# Fitting a minibinder to a Planktotalea frisia response regulator

The starting design is a 91-residue minibinder that sits on a response regulator transcription factor from Planktotalea frisia, using two helices and a long loop. All structures and binding outcomes here are computed, and none comes from an experiment.

Target, possibly a single domain of the protein: MSELVGPLQTAKTDQDVFAFAKPELSARETEVLSLLATGMQTGRIAEKTGLAEITVSKHFRTARQKLRAATREQALIIAMQHGLLKF

Starting design: SPSPTALFFRLVGDSIRRGLSRSEILRRAEDFLRRYGGPAALAAVEDYPAPPDDDYPYSDSPVTRIRRGVAFLRELDAEDRRLGRAPAAAQ

The two are predicted to dock like this:
Amino acid sequence: MSELVGPLQTAKTDQDVFAFAKPELSARETEVLSLLATGMQTGRIAEKTGLAEITVSKHFRTARQKLRAATREQALIIAMQHGLLKF
Amino acid sequence: SPSPTALFFRLVGDSIRRGLSRSEILRRAEDFLRRYGGPAALAAVEDYPAPPDDDYPYSDSPVTRIRRGVAFLRELDAEDRRLGRAPAAAQ
């Protein structure tokens, strides 16, 4: 039986464009991406989260690789398309 | 007050959550860039290739970041057209 209920019909478009399974980000990776989306720089993110700036950068780099994104802006848009960020 | 970068990504994110098509999201994103950075900012979008590194120069302006976002949205829209996923036919 195909799934014909509501949101599944529209949600599959994102996977077609990227041709990979929905990435799974850690809670910290999601937090760092969400703060980057507000225009906050890594030093400010580090201050806000209590993490070292190097650790913030590592979380972002790992998240970007999971999203198969080449840039910060691509990572943010891809994460939004997968429903991984809230704001 | 939110930065222009934050307003841009809120616009894009809200549009995605509303289920708008990629072409409509792109149109809204381009309108935002035009309003914020003027017509010259929109005309230069294709000259802004994605840099490969997480450590962008600290001096990257909001216009530069928004241009990169628009450039990527243009790529997604173009990919949909190449794959026959026009808004009315293939969703």

Binder helix 1 lays F9 and I16 on a hydrophobic patch around target L76, I77 and M80. From helix 4, F72 and L73 also meet target I77, while R65 and R68 lie against target E73. In the loop, D54 forms a salt bridge with target R64.

Each mutant is made from, and compared with, the current lead, meaning the best design so far. Residues belong to the binder unless marked as the target's.

## The charged side of the interface

Q: Does R65D+Q91M reduce the binder's affinity for the target?

A: Yes, predicted affinity decreases. R65 sits uncomfortably near the positive target R72. Aspartate turns that into a salt bridge, but now faces the negative target E73, so one repulsion may simply replace another. Position 91 makes no lasting contact either way. The starting design remains the current lead.

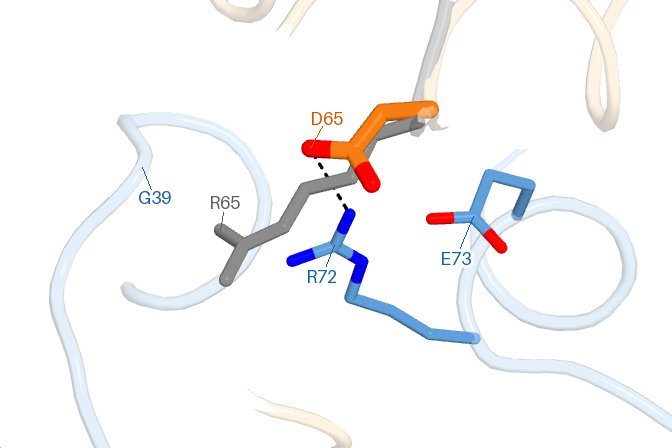
R65D beside target G39, R72 and E73, with the old side chain gray, the new one orange and target residues blue. Dashes in these pictures mark polar contacts in a single prediction; the description keeps to bonds found in a majority of the models.

Q: Is V12I+D54S a gain, a loss or neutral for binding?

A: A predicted loss. The larger I12 reaches target I77 and M80 more fully. S54, however, gives up the salt bridge to target R64 and contacts with target F60, R61 and R72, settling by target A70 and T71 instead. The missing charge pair is the likelier cost.

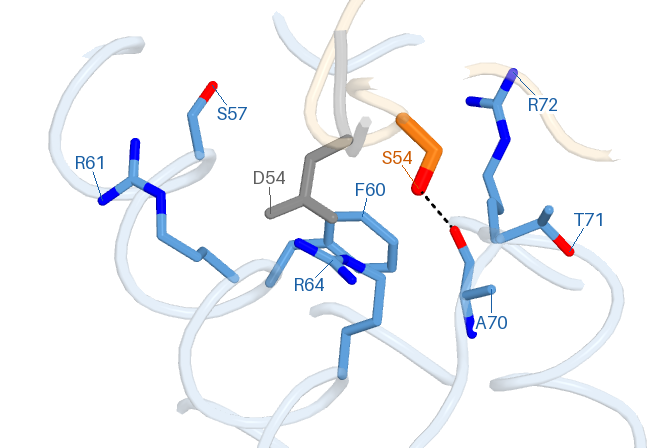
D54S with target F60, R61, R64, A70, T71 and R72.

Q: Does R65H+R85V favour or disfavour binding?

A: Neither, by prediction. Histidine removes the repulsion with target R72 and hydrogen-bonds to target E73, while position 85 loses only a glancing touch on target V17. The local chemistry looks better, but without an overall gain the edits are not kept.

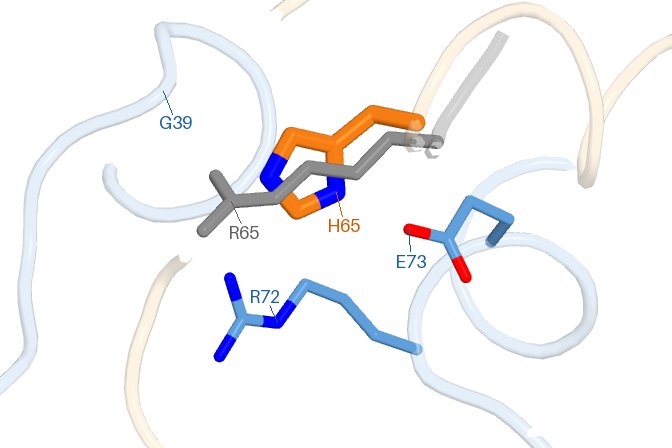
R65H near target G39, R72 and E73.

## Helices 1 and 4 on the hydrophobic patch

Q: Is F9Q+R10M a gain-of-affinity change?

A: No, predicted affinity falls sharply. The F9 ring spans target E73, L76, I77 and M80, whereas glutamine holds only target L76. M10 nearly lets go of target F87, and T5 leaves target G39. A polar amide is probably a poor replacement for a ring on this greasy surface.

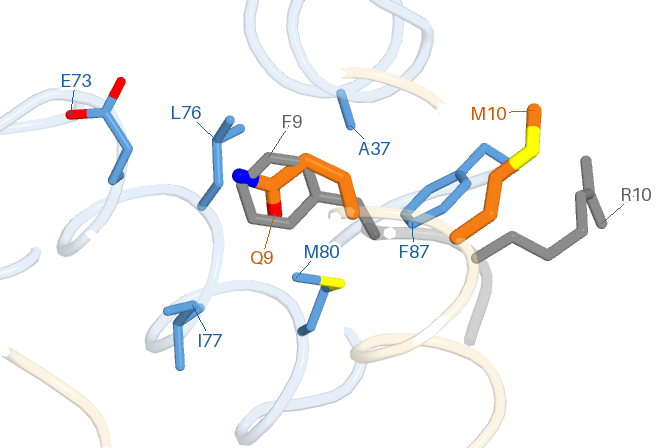
F9Q and R10M with target E73, L76, I77, M80 and F87.

Q: Is binding diminished in the R10K+G69A mutant?

A: Yes, in the model it is. Lysine keeps the charge of R10 but loses its contact with target F87. Alanine puts a methyl group against target E73, which glycine only skims. Either lost packing or crowding could be responsible.

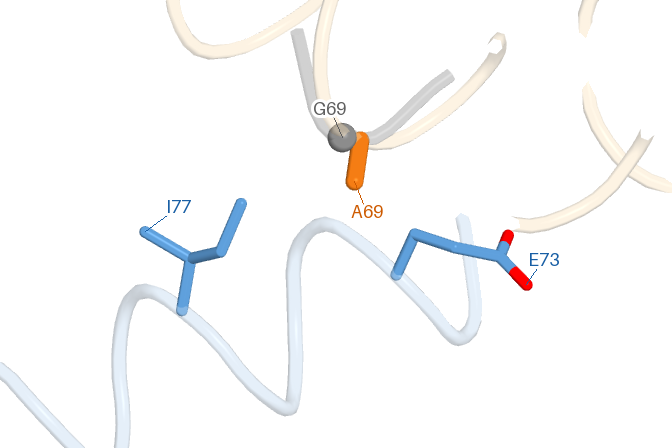
G69A next to target E73 and I77.

Q: Does D14P+F72D reduce affinity?

A: Yes, predicted affinity drops steeply, and the model cannot place the binder reliably. F72 normally covers target Q74, I77 and I78, a largely nonpolar spot ill suited to a carboxylate. D14 only grazes target F87, but proline there could disrupt helix 1. Either edit might be enough.

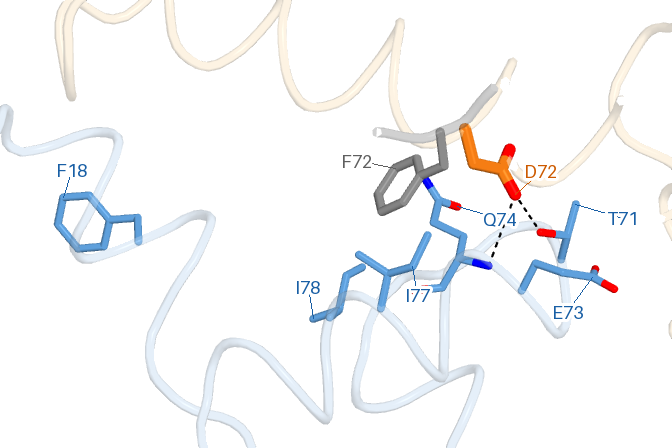
F72D with target Q74, I77 and I78.

Q: Gain, loss or neutral: where does F9D+R10I fall?

A: A large predicted loss, with no trustworthy bound structure and so no new contacts to read. Aspartate brings a charge where F9 meets target L76, I77 and M80, close to the acidic target E73. That seems more disruptive than changing the residue against target F87.

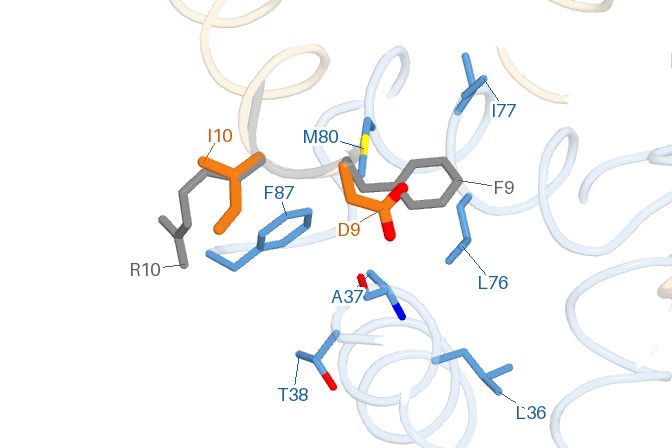
F9D and R10I, laid onto the earlier design's pose, with target L76, I77, M80 and F87.

Q: Does R10I+D54L work for or against binding?

A: Against it, the model predicts. I10 keeps contact with target F87, hinting that aspartate is the bigger problem in F9D+R10I. L54 cannot pair with target R64 and merely brushes target F60 and R72. A new salt bridge from D60 to target R72, which also brings D60 near target E73, apparently fails to compensate.

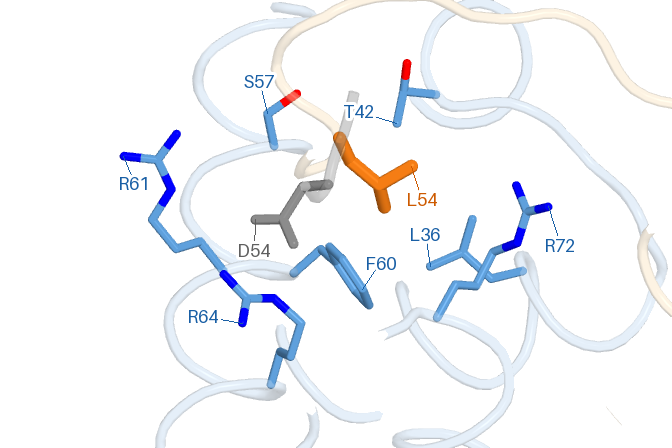
D54L among target F60, R61, R64 and R72.

## Around target M80, E73 and Q41

Q: Does G13L+R65Q bring a gain in affinity?

A: Yes, predicted affinity improves. Glycine hardly reaches target M80, while leucine rests on both target M80 and F87. Glutamine removes the repulsion with target R72, though it touches target E73 only lightly. F9 also gains target A37, and V12 gains target M80. Added hydrophobic burial and charge relief may both contribute. This mutant becomes the current lead.

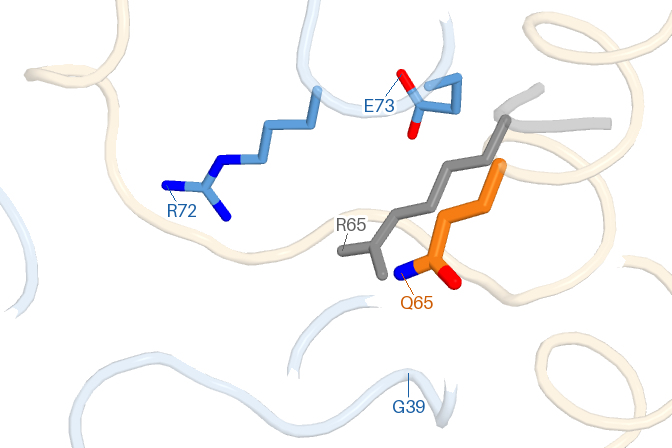
R65Q beside target G39, R72 and E73.

Q: Is binding weakened in the A50S+E75D mutant?

A: No, predicted binding is about the same. Serine skims target A70 as well as the target T71 that alanine grazes. The shorter D75 loses a faint contact with target Q74. Both positions look peripheral, and neither edit is carried forward.

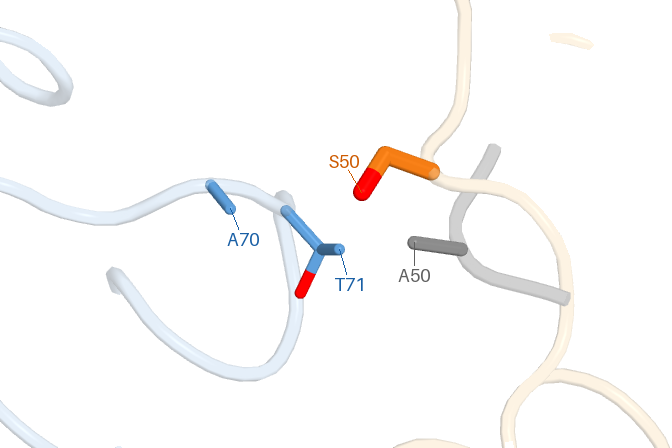
A50S near target A70 and T71.

Q: Does D47R+S59D lower affinity for the target?

A: No, predicted affinity increases. Position 47 stays clear of the target, but D59 meets target Q41, which serine does not. The D60 backbone hydrogen-bonds to that glutamine too, and Q65 touches it while hydrogen-bonding to target E73. These polar contacts seem to outweigh losses elsewhere, including S3's hydrogen bond to target T38, though an indirect effect of R47 is possible. This is now the current lead.

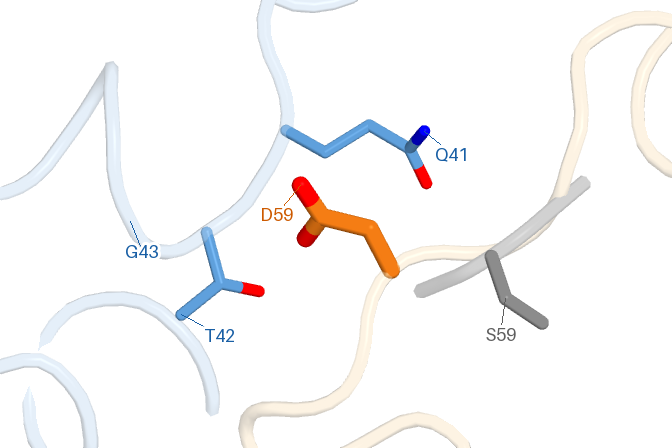
S59D with target Q41, T42 and G43.

Q: Is R22T+Q65S a gain, a loss or neutral?

A: Neutral, as modelled. Serine preserves the hydrogen bond to target E73 but loses target Q41, and T22 drops a slight contact with target Q81. The binder shifts: D59 leaves target Q41, D60 hydrogen-bonds to the backbone of target T42, and Y58 meets target R72. The exchanges appear to balance, and the current lead stays.

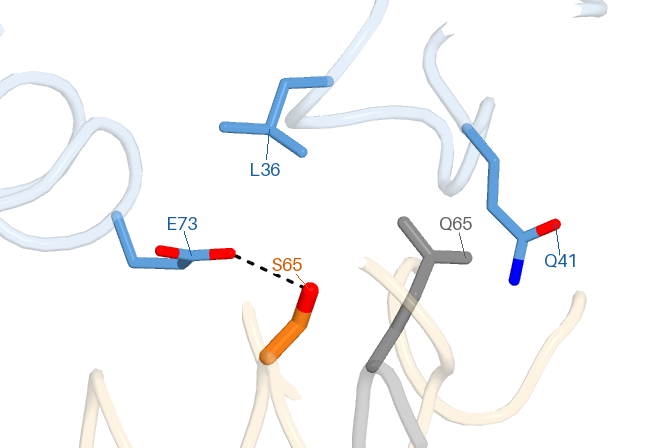
Q65S with target L36, Q41 and E73.

## The acidic loop and the helical contacts

Q: Does V12P+D55E favour or disfavour binding?

A: It is predicted to disfavour binding strongly, leaving no dependable placement. D55 forms a salt bridge with target R61, and glutamate at least retains the charge. V12 only grazes target I77 and M80, but it lies within helix 1, where proline breaks backbone hydrogen bonding. Helix damage is the more plausible cause.

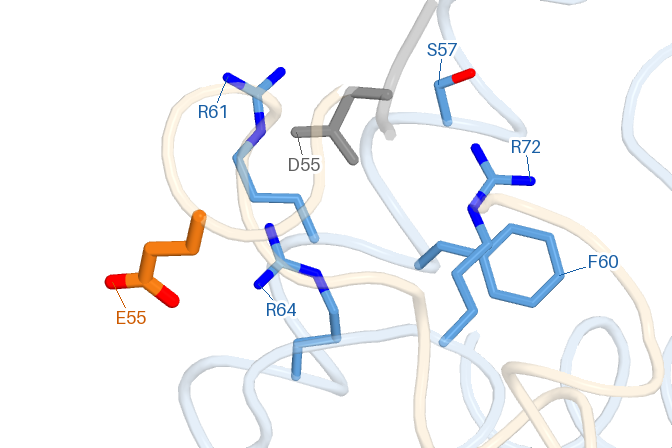
D55E, laid onto the earlier design's pose, with target F60, R61, R64 and R72.

Q: Is A6E+D54H a gain-of-affinity change?

A: No, it greatly reduces predicted affinity. Small A6 fits against target T38, while the longer, charged glutamate hardly keeps in touch. H54 loses the salt bridge to target R64 and finds no replacement. The binder shifts, and D59 and D60 release target Q41. Disturbing both sites at once may explain the size of the drop.

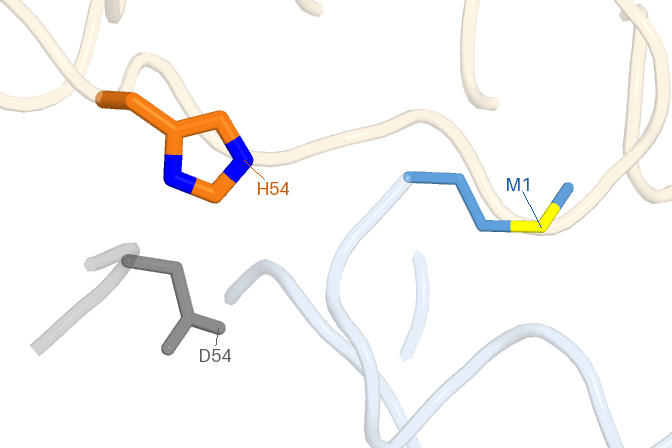
D54H, with the old binder laid onto the new pose and target M1 drawn.

Q: Is binding diminished in the L13M+L76Y mutant?

A: No, predicted binding holds roughly steady. Methionine keeps target M80 and trades target F87 for target L85. Tyrosine reaches target F18 and hydrogen-bonds to target Q81, which leucine just skims. Meanwhile D59 and Q65 lose target Q41, perhaps cancelling the benefit. The edits are not kept.

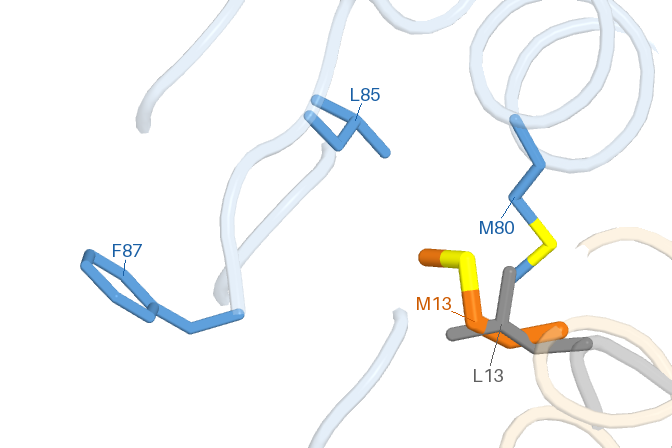
L13M with target M80, L85 and F87.

Q: Does F9L+G69V reduce affinity?

A: Yes, predicted affinity decreases greatly. Leucine retains target E73 but loses target A37, L76, I77 and M80. Valine presses on target E73 where glycine leaves room, and the binder moves, breaking the loop's hold on target Q41. Hydrophobicity alone may not suffice at position 9, although crowding at 69 could share the blame.

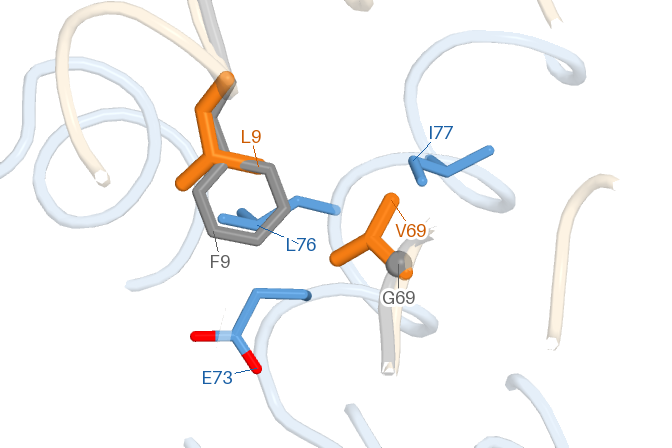
F9L and G69V, with the old binder laid onto the new pose, beside target E73, L76 and I77.

## What this target wants

The best design overall carries G13L+D47R+S59D+R65Q. It is predicted to bind better than the start, with a confidently modelled interface.

Final design: SPSPTALFFRLVLDSIRRGLSRSEILRRAEDFLRRYGGPAALAAVERYPAPPDDDYPYDDSPVTQIRRGVAFLRELDAEDRRLGRAPAAAQ

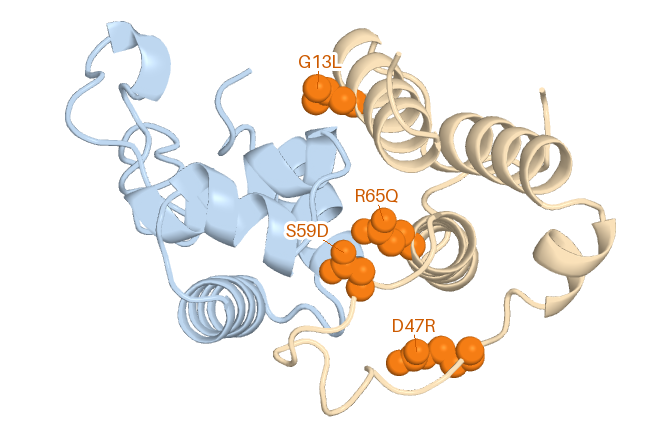
The final complex, target pale blue and binder pale orange, with side chains that differ from the start as orange spheres.

Since edits always come in pairs, individual roles are inferences. The predictions favour broad hydrophobic cover of target L76, I77, M80 and F87: aromatic rings at F9 and F72, supported by I16, L73 and a leucine or methionine at 13.

They also favour an acidic loop, with D54 paired to target R64, D55 to target R61, and D59 and D60 beside target Q41. Near the oppositely charged target R72 and E73, position 65 appears best served by an uncharged polar side chain such as glutamine, while R68 supplies a salt bridge to target E73.

The changes to avoid, by these predictions, are proline within helix 1, replacing F9, putting a charge at 72, removing the acid at 54, and enlarging the snug A6 or G69.